Side-chain swaps in a nanobody against a bacterial DUF1937 protein

Target, a bacterial DUF1937 domain-containing protein: MKKIYLAIPYTHEDASVREFRFELANQVTAKLINEGNIVYSPISSSHPLVKYGLPGHWDYWKEFDEFFIGVCDELHVVKADGWKQSTGVQAEIKIAETLGKPVIFIDVLDGDMVGV

Starting nanobody: QVQLQESGGGLVQAGGSLRLSCAASGRTFSELFFGWYRQAPGKERELVATIIDEDSPYYADSVRGRFTIARDNAKNTVYLQMNSLNPEDTAVYYCNAIHLQSGERRLYIYWGQGTQVTVSS

Structure prediction before any mutation:
Amino acid sequence: MKKIYLAIPYTHEDASVREFRFELANQVTAKLINEGNIVYSPISSSHPLVKYGLPGHWDYWKEFDEFFIGVCDELHVVKADGWKQSTGVQAEIKIAETLGKPVIFIDVLDGDMVGV
Amino acid sequence: QVQLQESGGGLVQAGGSLRLSCAASGRTFSELFFGWYRQAPGKERELVATIIDEDSPYYADSVRGRFTIARDNAKNTVYLQMNSLNPEDTAVYYCNAIHLQSGERRLYIYWGQGTQVTVSS
């Protein structure tokens, strides 16, 4: 059993891309939980809250992410399109590295929902 | 290396029914998570339904109670039964599959080409 923080790029100008990334986060989270892990997915938690007027950008959620990375054993990064340019994902990687937490990269292969 | 092929789209009158099929090639069918998405002209693609295994369906609110997603592992096929159709259901419907190989640190995302559903008033 591992405590996993799941990082996926989320922010995009096209809402259909954000909705797909939310669903992708949910499905990956469900699979990892079914494998016997504890999983925190910040996107699964925060996306439903945007309709109540909360911001979706990294600067707002930074302290939440720092706390949850701190309690997890590993950071898992899904390398969906834009992950290198994602301010949130890159900051999460730096936090995990500073805390000495393993960063596990998950390659995305064969077809994807490419935004722009 | 999975290919998804949708079928069963077409023209139907309001109140009617239609069943979409998504045939998946490959020996990993039972390891896939499936979903149906749709995109109407001038609208964003939206989630319709997902299914993890034969007993774990999820539905968007707009289709709950009218649509049923099912998977048949013996036939490597996912179905979307659409009942009580209305013109707002008119869209291109896309099959989607997700395969997480966590041991290999790989995530595969597959899309079909889409099938048109048109509901006439």

The site spans a target helix bearing Phe20, Leu24, Gln27, Val28, Lys31, Leu32 and Glu35, and a strand running from Ile104 past Leu109. The nanobody's CDR3 lies against both, pairing its backbone with the strand. Residues are numbered sequentially along each chain, not by an antibody scheme.

All structures and outcomes here are computed predictions, not measurements. Each candidate is made from the best design so far, called the parent, and compared with it.

1. Binder Phe33 in CDR1 touches target Gln27 and Lys31, while Arg105 in CDR3 rests on target Ile104 and pairs its backbone with Asp107. What does F33L + R105Y do? Result: Predicted affinity increases, and this becomes the parent. Leu33 touches only Gln27, and binder Leu107 loses target Val108, but Tyr105 keeps its predecessor's contacts and adds Ile106. A ring may suit these isoleucines better than a charged chain, though neither swap is tested alone.

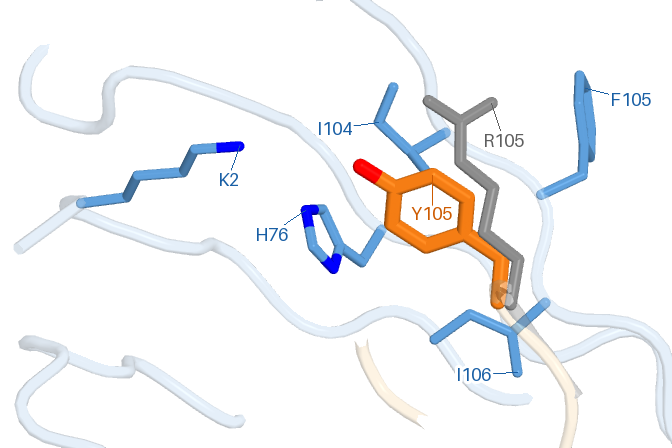
R105Y beside target Ile104, Phe105 and Ile106, with the old side chain gray, the new one orange and target residues blue. Only one of the repeated predictions is pictured each time, with dashes for its possible hydrogen bonds; some don't hold up in repeat predictions, and the text doesn't count them.

2. In CDR3, Leu100 touches target Lys31 and Leu32, Arg106 touches Leu109, and Ile109 sits on Phe20 and Leu24. How does L100F + R106K + I109T compare? Result: It scores below the parent. Phe100 adds target Val28 and Ile106, and Lys106 forms a salt bridge with Asp107. However, Thr109 leaves Phe20 and Leu24, binder Trp111 also loses Phe20, and the pose shifts. The lost hydrophobic packing may outweigh the gains.

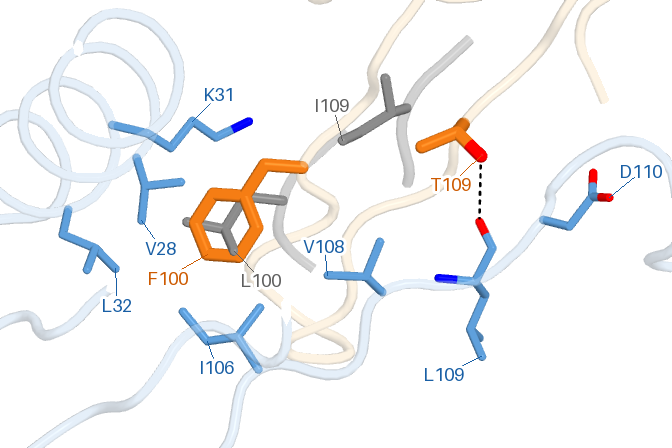
I109T and L100F with target Val28, Lys31, Leu32, Ile106 and Val108.

3. Binder Leu107 lies against target Leu24 and Val28, with backbone hydrogen bonds to Asp107 and Leu109. What follows from L107V? Result: Predicted binding is weaker. Val107 keeps the backbone bonds but loses both helix contacts, probably because it is too short to reach them.

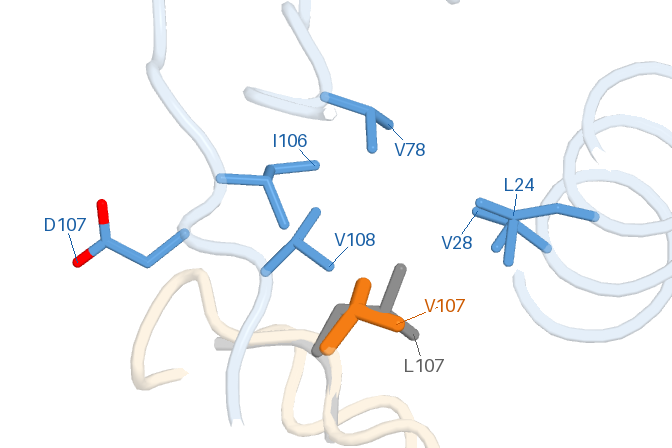
L107V among target Leu24, Val28, Val78 and Val108.

4. Binder Pro57 in CDR2 has no stable target contact. In CDR3, Ile98 touches target Leu24, and Leu100 touches Lys31 and Leu32. How does P57T + I98N + L100F fare? Result: The predicted effect is positive, and all three swaps carry forward. Thr57 stays off the target, Asn98 hydrogen-bonds to Gln27, and Phe100 spans Val28, Lys31, Leu32 and Ile106. An amide partner for glutamine and a ring bridging helix and strand could both contribute.

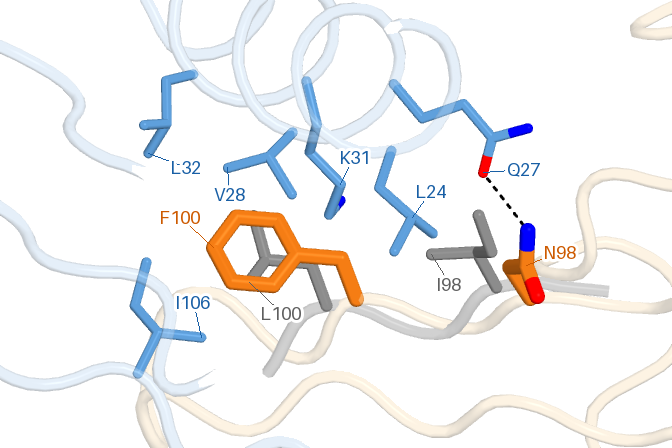
L100F and I98N with target Leu24, Gln27, Val28, Lys31, Leu32 and Ile106.

5. Binder Phe100 now contacts target Val28, Lys31, Leu32 and Ile106. What happens with the reversal F100L? Result: Predicted affinity decreases sharply. Leu100 reaches only Val28 and Lys31, and binder Ile109 loses target Leu24. This single swap shows that phenylalanine matters in this parent, probably by filling the space between helix and strand more fully.

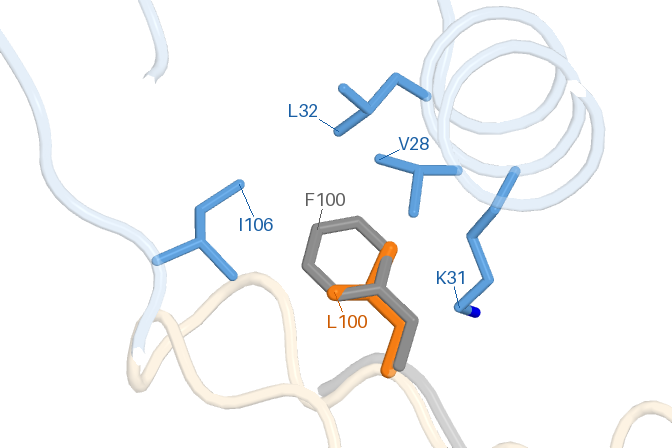
F100L facing target Val28, Lys31, Leu32 and Ile106.

6. Binder Asn96 in CDR3 only grazes target Phe20, while Phe100 occupies the patch around Val28 and Leu32. What is the effect of N96Q + F100Y? Result: The pair is predicted to be deleterious. Gln96 packs against Phe20 and Tyr100 retains all the phenylalanine's partners, so the contacts do not explain the decline. Either polar group might be awkward beside a hydrophobic surface.

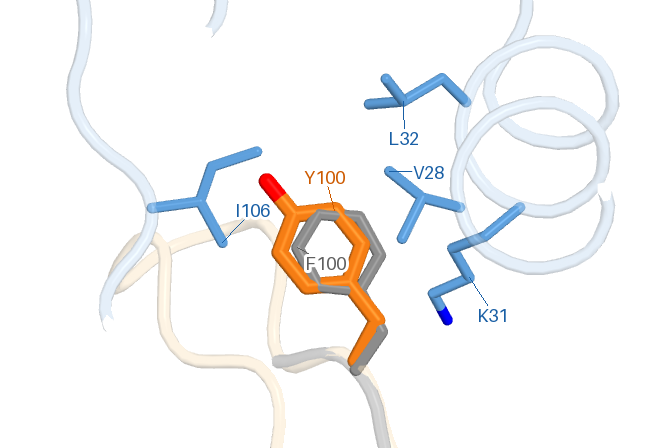
F100Y beside target Val28, Lys31, Leu32 and Ile106.

7. Binder Asn98 hydrogen-bonds to target Gln27, and Phe100 bridges helix and strand. Where does N98S + F100W stand? Result: It scores far below the parent, and no reliable binding pose emerges. Serine may be too short for Gln27, or tryptophan too bulky for the patch, but the two effects cannot be separated.

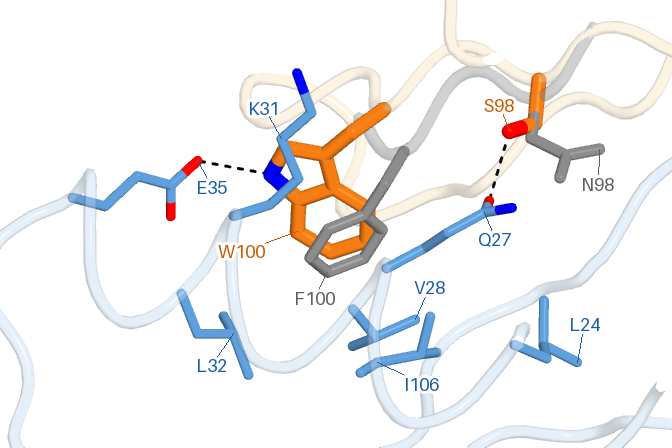
F100W and N98S with target Gln27, Val28, Lys31, Leu32 and Ile106.

8. In CDR3, Asn98 meets target Gln27, Arg106 leans on Leu109, and Tyr110 brushes Gly111. What does N98E + R106G + Y110W do? Result: The predicted effect is strongly negative, and the nanobody cannot be placed with confidence. Possible causes include a charge near target Leu24 and a flexible glycine within the strand-pairing segment, though no single swap can be blamed.

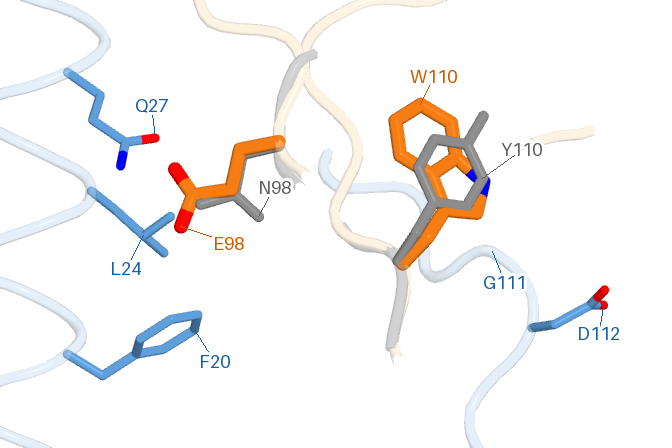
N98E and Y110W, laid onto the parent's pose, near target Phe20, Leu24, Gln27 and Gly111.

9. Binder Asn98 bonds to target Gln27, Phe100 covers the Val28 patch, and Tyr110 has only a glancing contact with Gly111. How does N98S + F100L + Y110K compare? Result: Predicted binding is much weaker, with no dependable pose. F100L is costly even alone, so this says little about the other swaps.

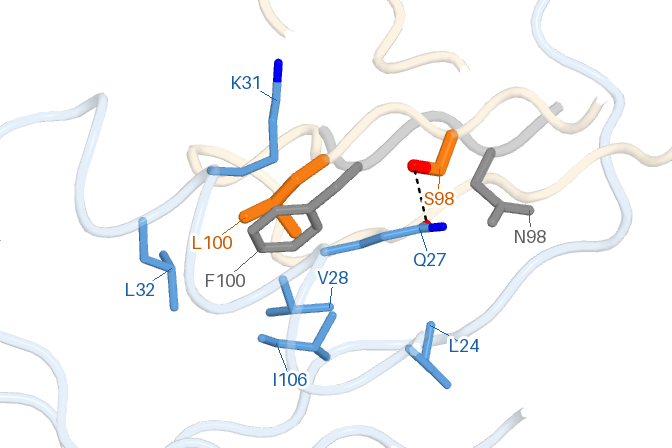
F100L and N98S with target Gln27, Val28, Lys31, Leu32 and Ile106.

10. Binder Ile52 in CDR2 makes no lasting contact with the target. What comes of I52A? Result: This candidate scores above the parent and replaces it. Ala52 makes no lasting contact either, so the interface offers no explanation. An indirect effect on the nanobody's loops is possible.

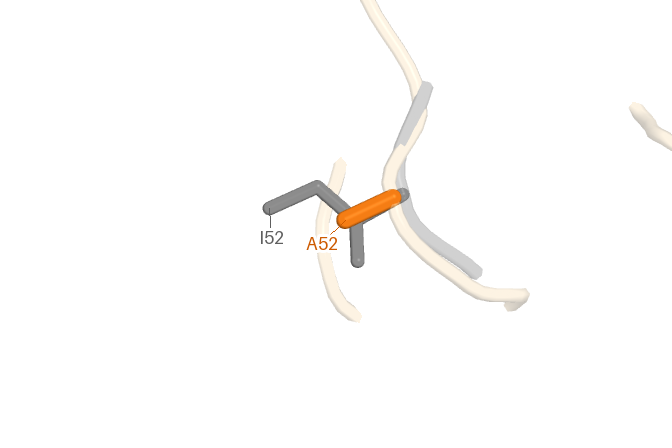
I52A, with no target residue near enough to draw.

11. Binder Ile109 packs against target Phe20, Leu24 and Val108, with backbone hydrogen bonds to Leu109 and Gly111. How does I109T fare? Result: The swap is predicted to be strongly deleterious. Thr109 preserves the backbone bonds but loses all of that packing. A smaller side chain bearing a hydroxyl seems poorly suited to this hydrophobic cluster, which may also help explain candidate 2.

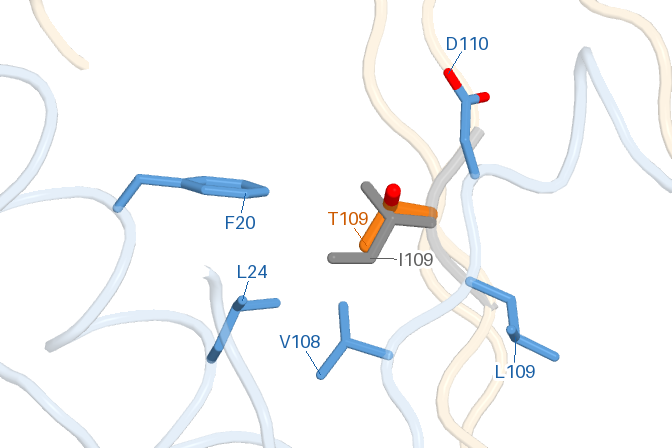
I109T among target Phe20, Leu24 and Val108.

12. In CDR3, His99 has no regular target partner, Ser102 hydrogen-bonds to target Glu35, and Arg106 touches Leu109. What follows from H99L + S102A + R106K? Result: Predicted affinity decreases. Leu99 stays off the target, Lys106 keeps Leu109, and Ala102 rests against Lys31 and Glu35 without the hydrogen bond. Losing that bond may be the cost, even though binder Tyr105 gains target Leu32 and His76.

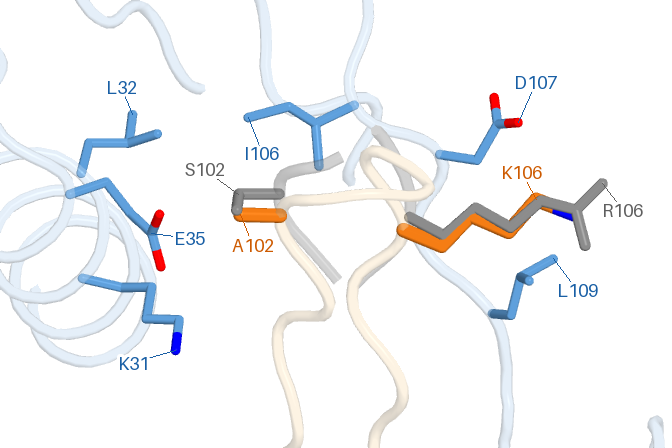
S102A and R106K with target Lys31, Glu35, Asp107 and Leu109.

13. Binder His99 sits between Asn98 and Phe100 without engaging the target. What does H99L do alone? Result: It is predicted to be neutral, and the parent stays. Leu99 does not engage the target either. This suggests that candidate 12's decline comes from position 102, position 106 or both.

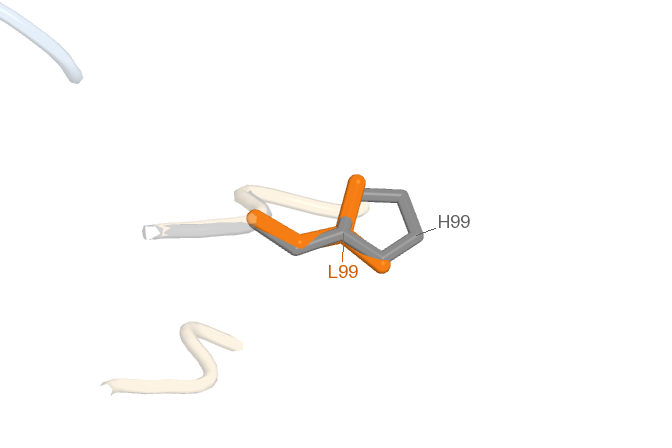
H99L, with no target residue within drawing range.

14. Binder Phe100 lies against target Val28, Leu32, Ile106 and the positively charged Lys31. What is the effect of F100D? Result: Predicted binding is far weaker, and no trustworthy pose is found. Despite the nearby lysine, a short charged side chain probably cannot replace a ring on this largely hydrophobic patch.

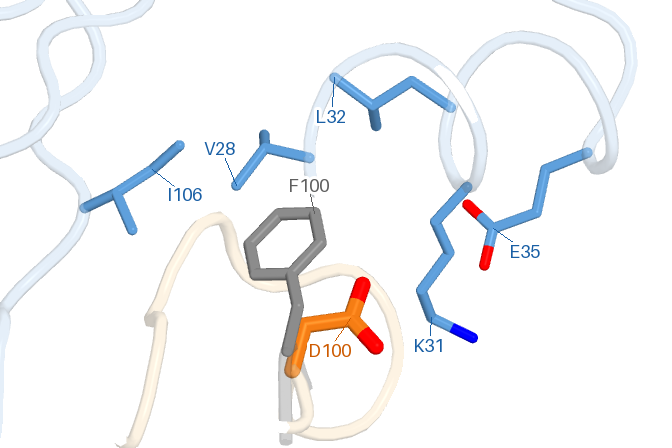
F100D, laid onto the parent's pose, beside target Val28, Lys31, Leu32, Glu35 and Ile106.

15. Binder His99 lacks a target partner, whereas Ile109 contacts target Phe20, Leu24 and Val108. Where does H99L + I109T stand? Result: It scores below the parent, though by less than I109T alone. Thr109 keeps Phe20 and its backbone bonds but loses Leu24 and Val108, again pointing to poorer packing. Binder Leu107 picks up target Val108, which may soften the loss, but Leu99 itself stays off the target.

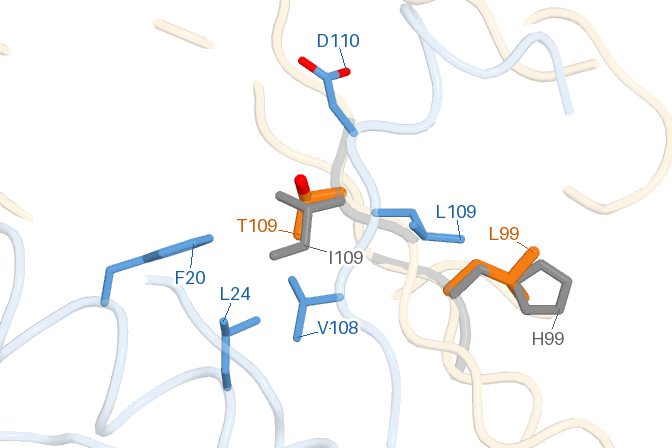
I109T and H99L, with target Phe20, Leu24 and Val108 drawn.

16. Binder Tyr105 covers target Ile104 and Ile106, Arg106 touches Leu109, and Ile109 meets Phe20, Leu24 and Val108. How does Y105S + R106L + I109T compare? Result: Predicted affinity decreases greatly. Ser105 loses Ile104, Leu106 touches Asp107 instead of Leu109, and Thr109 retains only its backbone bonds. I109T alone causes a large drop, so the other swaps' share is unclear.

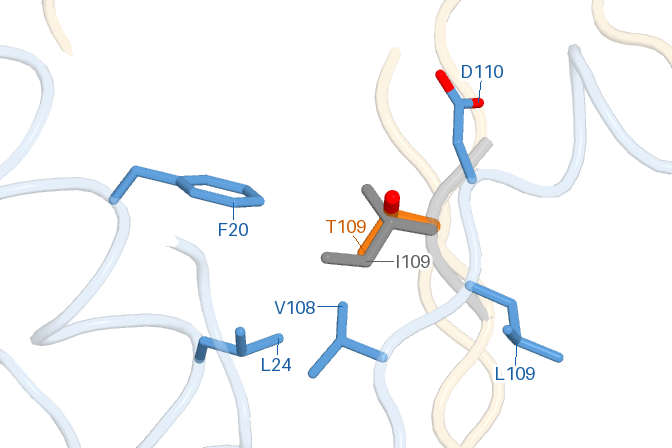
I109T facing target Phe20, Leu24, Val108 and Leu109.

The best design overall is candidate 10, carrying F33L + I52A + P57T + I98N + L100F + R105Y. It scores far above the starting nanobody, and its interface is predicted with confidence.

Final nanobody: QVQLQESGGGLVQAGGSLRLSCAASGRTFSELLFGWYRQAPGKERELVATIADEDSTYYADSVRGRFTIARDNAKNTVYLQMNSLNPEDTAVYYCNANHFQSGEYRLYIYWGQGTQVTVSS

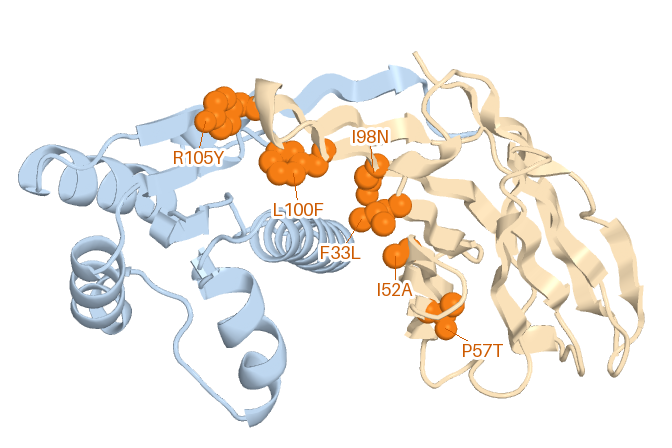
The whole final complex, with the target pale blue, the binder pale orange and side chains that differ from the start as orange spheres.

Against this target, the predictions favor a CDR3 that pairs its backbone with target Asp107, Leu109 and Gly111 while pressing hydrophobic side chains against the helix. Single swaps support three binder positions most clearly: phenylalanine at 100 for target Val28, Lys31, Leu32 and Ile106; leucine at 107 to reach Leu24; and isoleucine at 109 for Phe20, Leu24 and Val108. Backbone bonds alone appear not to make up for losing this packing.

Around that core, the favored design has binder Asn98 bonded to target Gln27, Ser102 bonded to Glu35, and Tyr105 over Ile104 and Ile106, although these positions are only varied in combinations. Alanine is favored over isoleucine at 52 for reasons the contacts do not reveal, and 99 accepts histidine or leucine.

The predictions argue against leucine or aspartate at binder position 100, valine at 107 and threonine at 109. Tyrosine and tryptophan at 100 also fare worse, though each is seen only alongside another swap.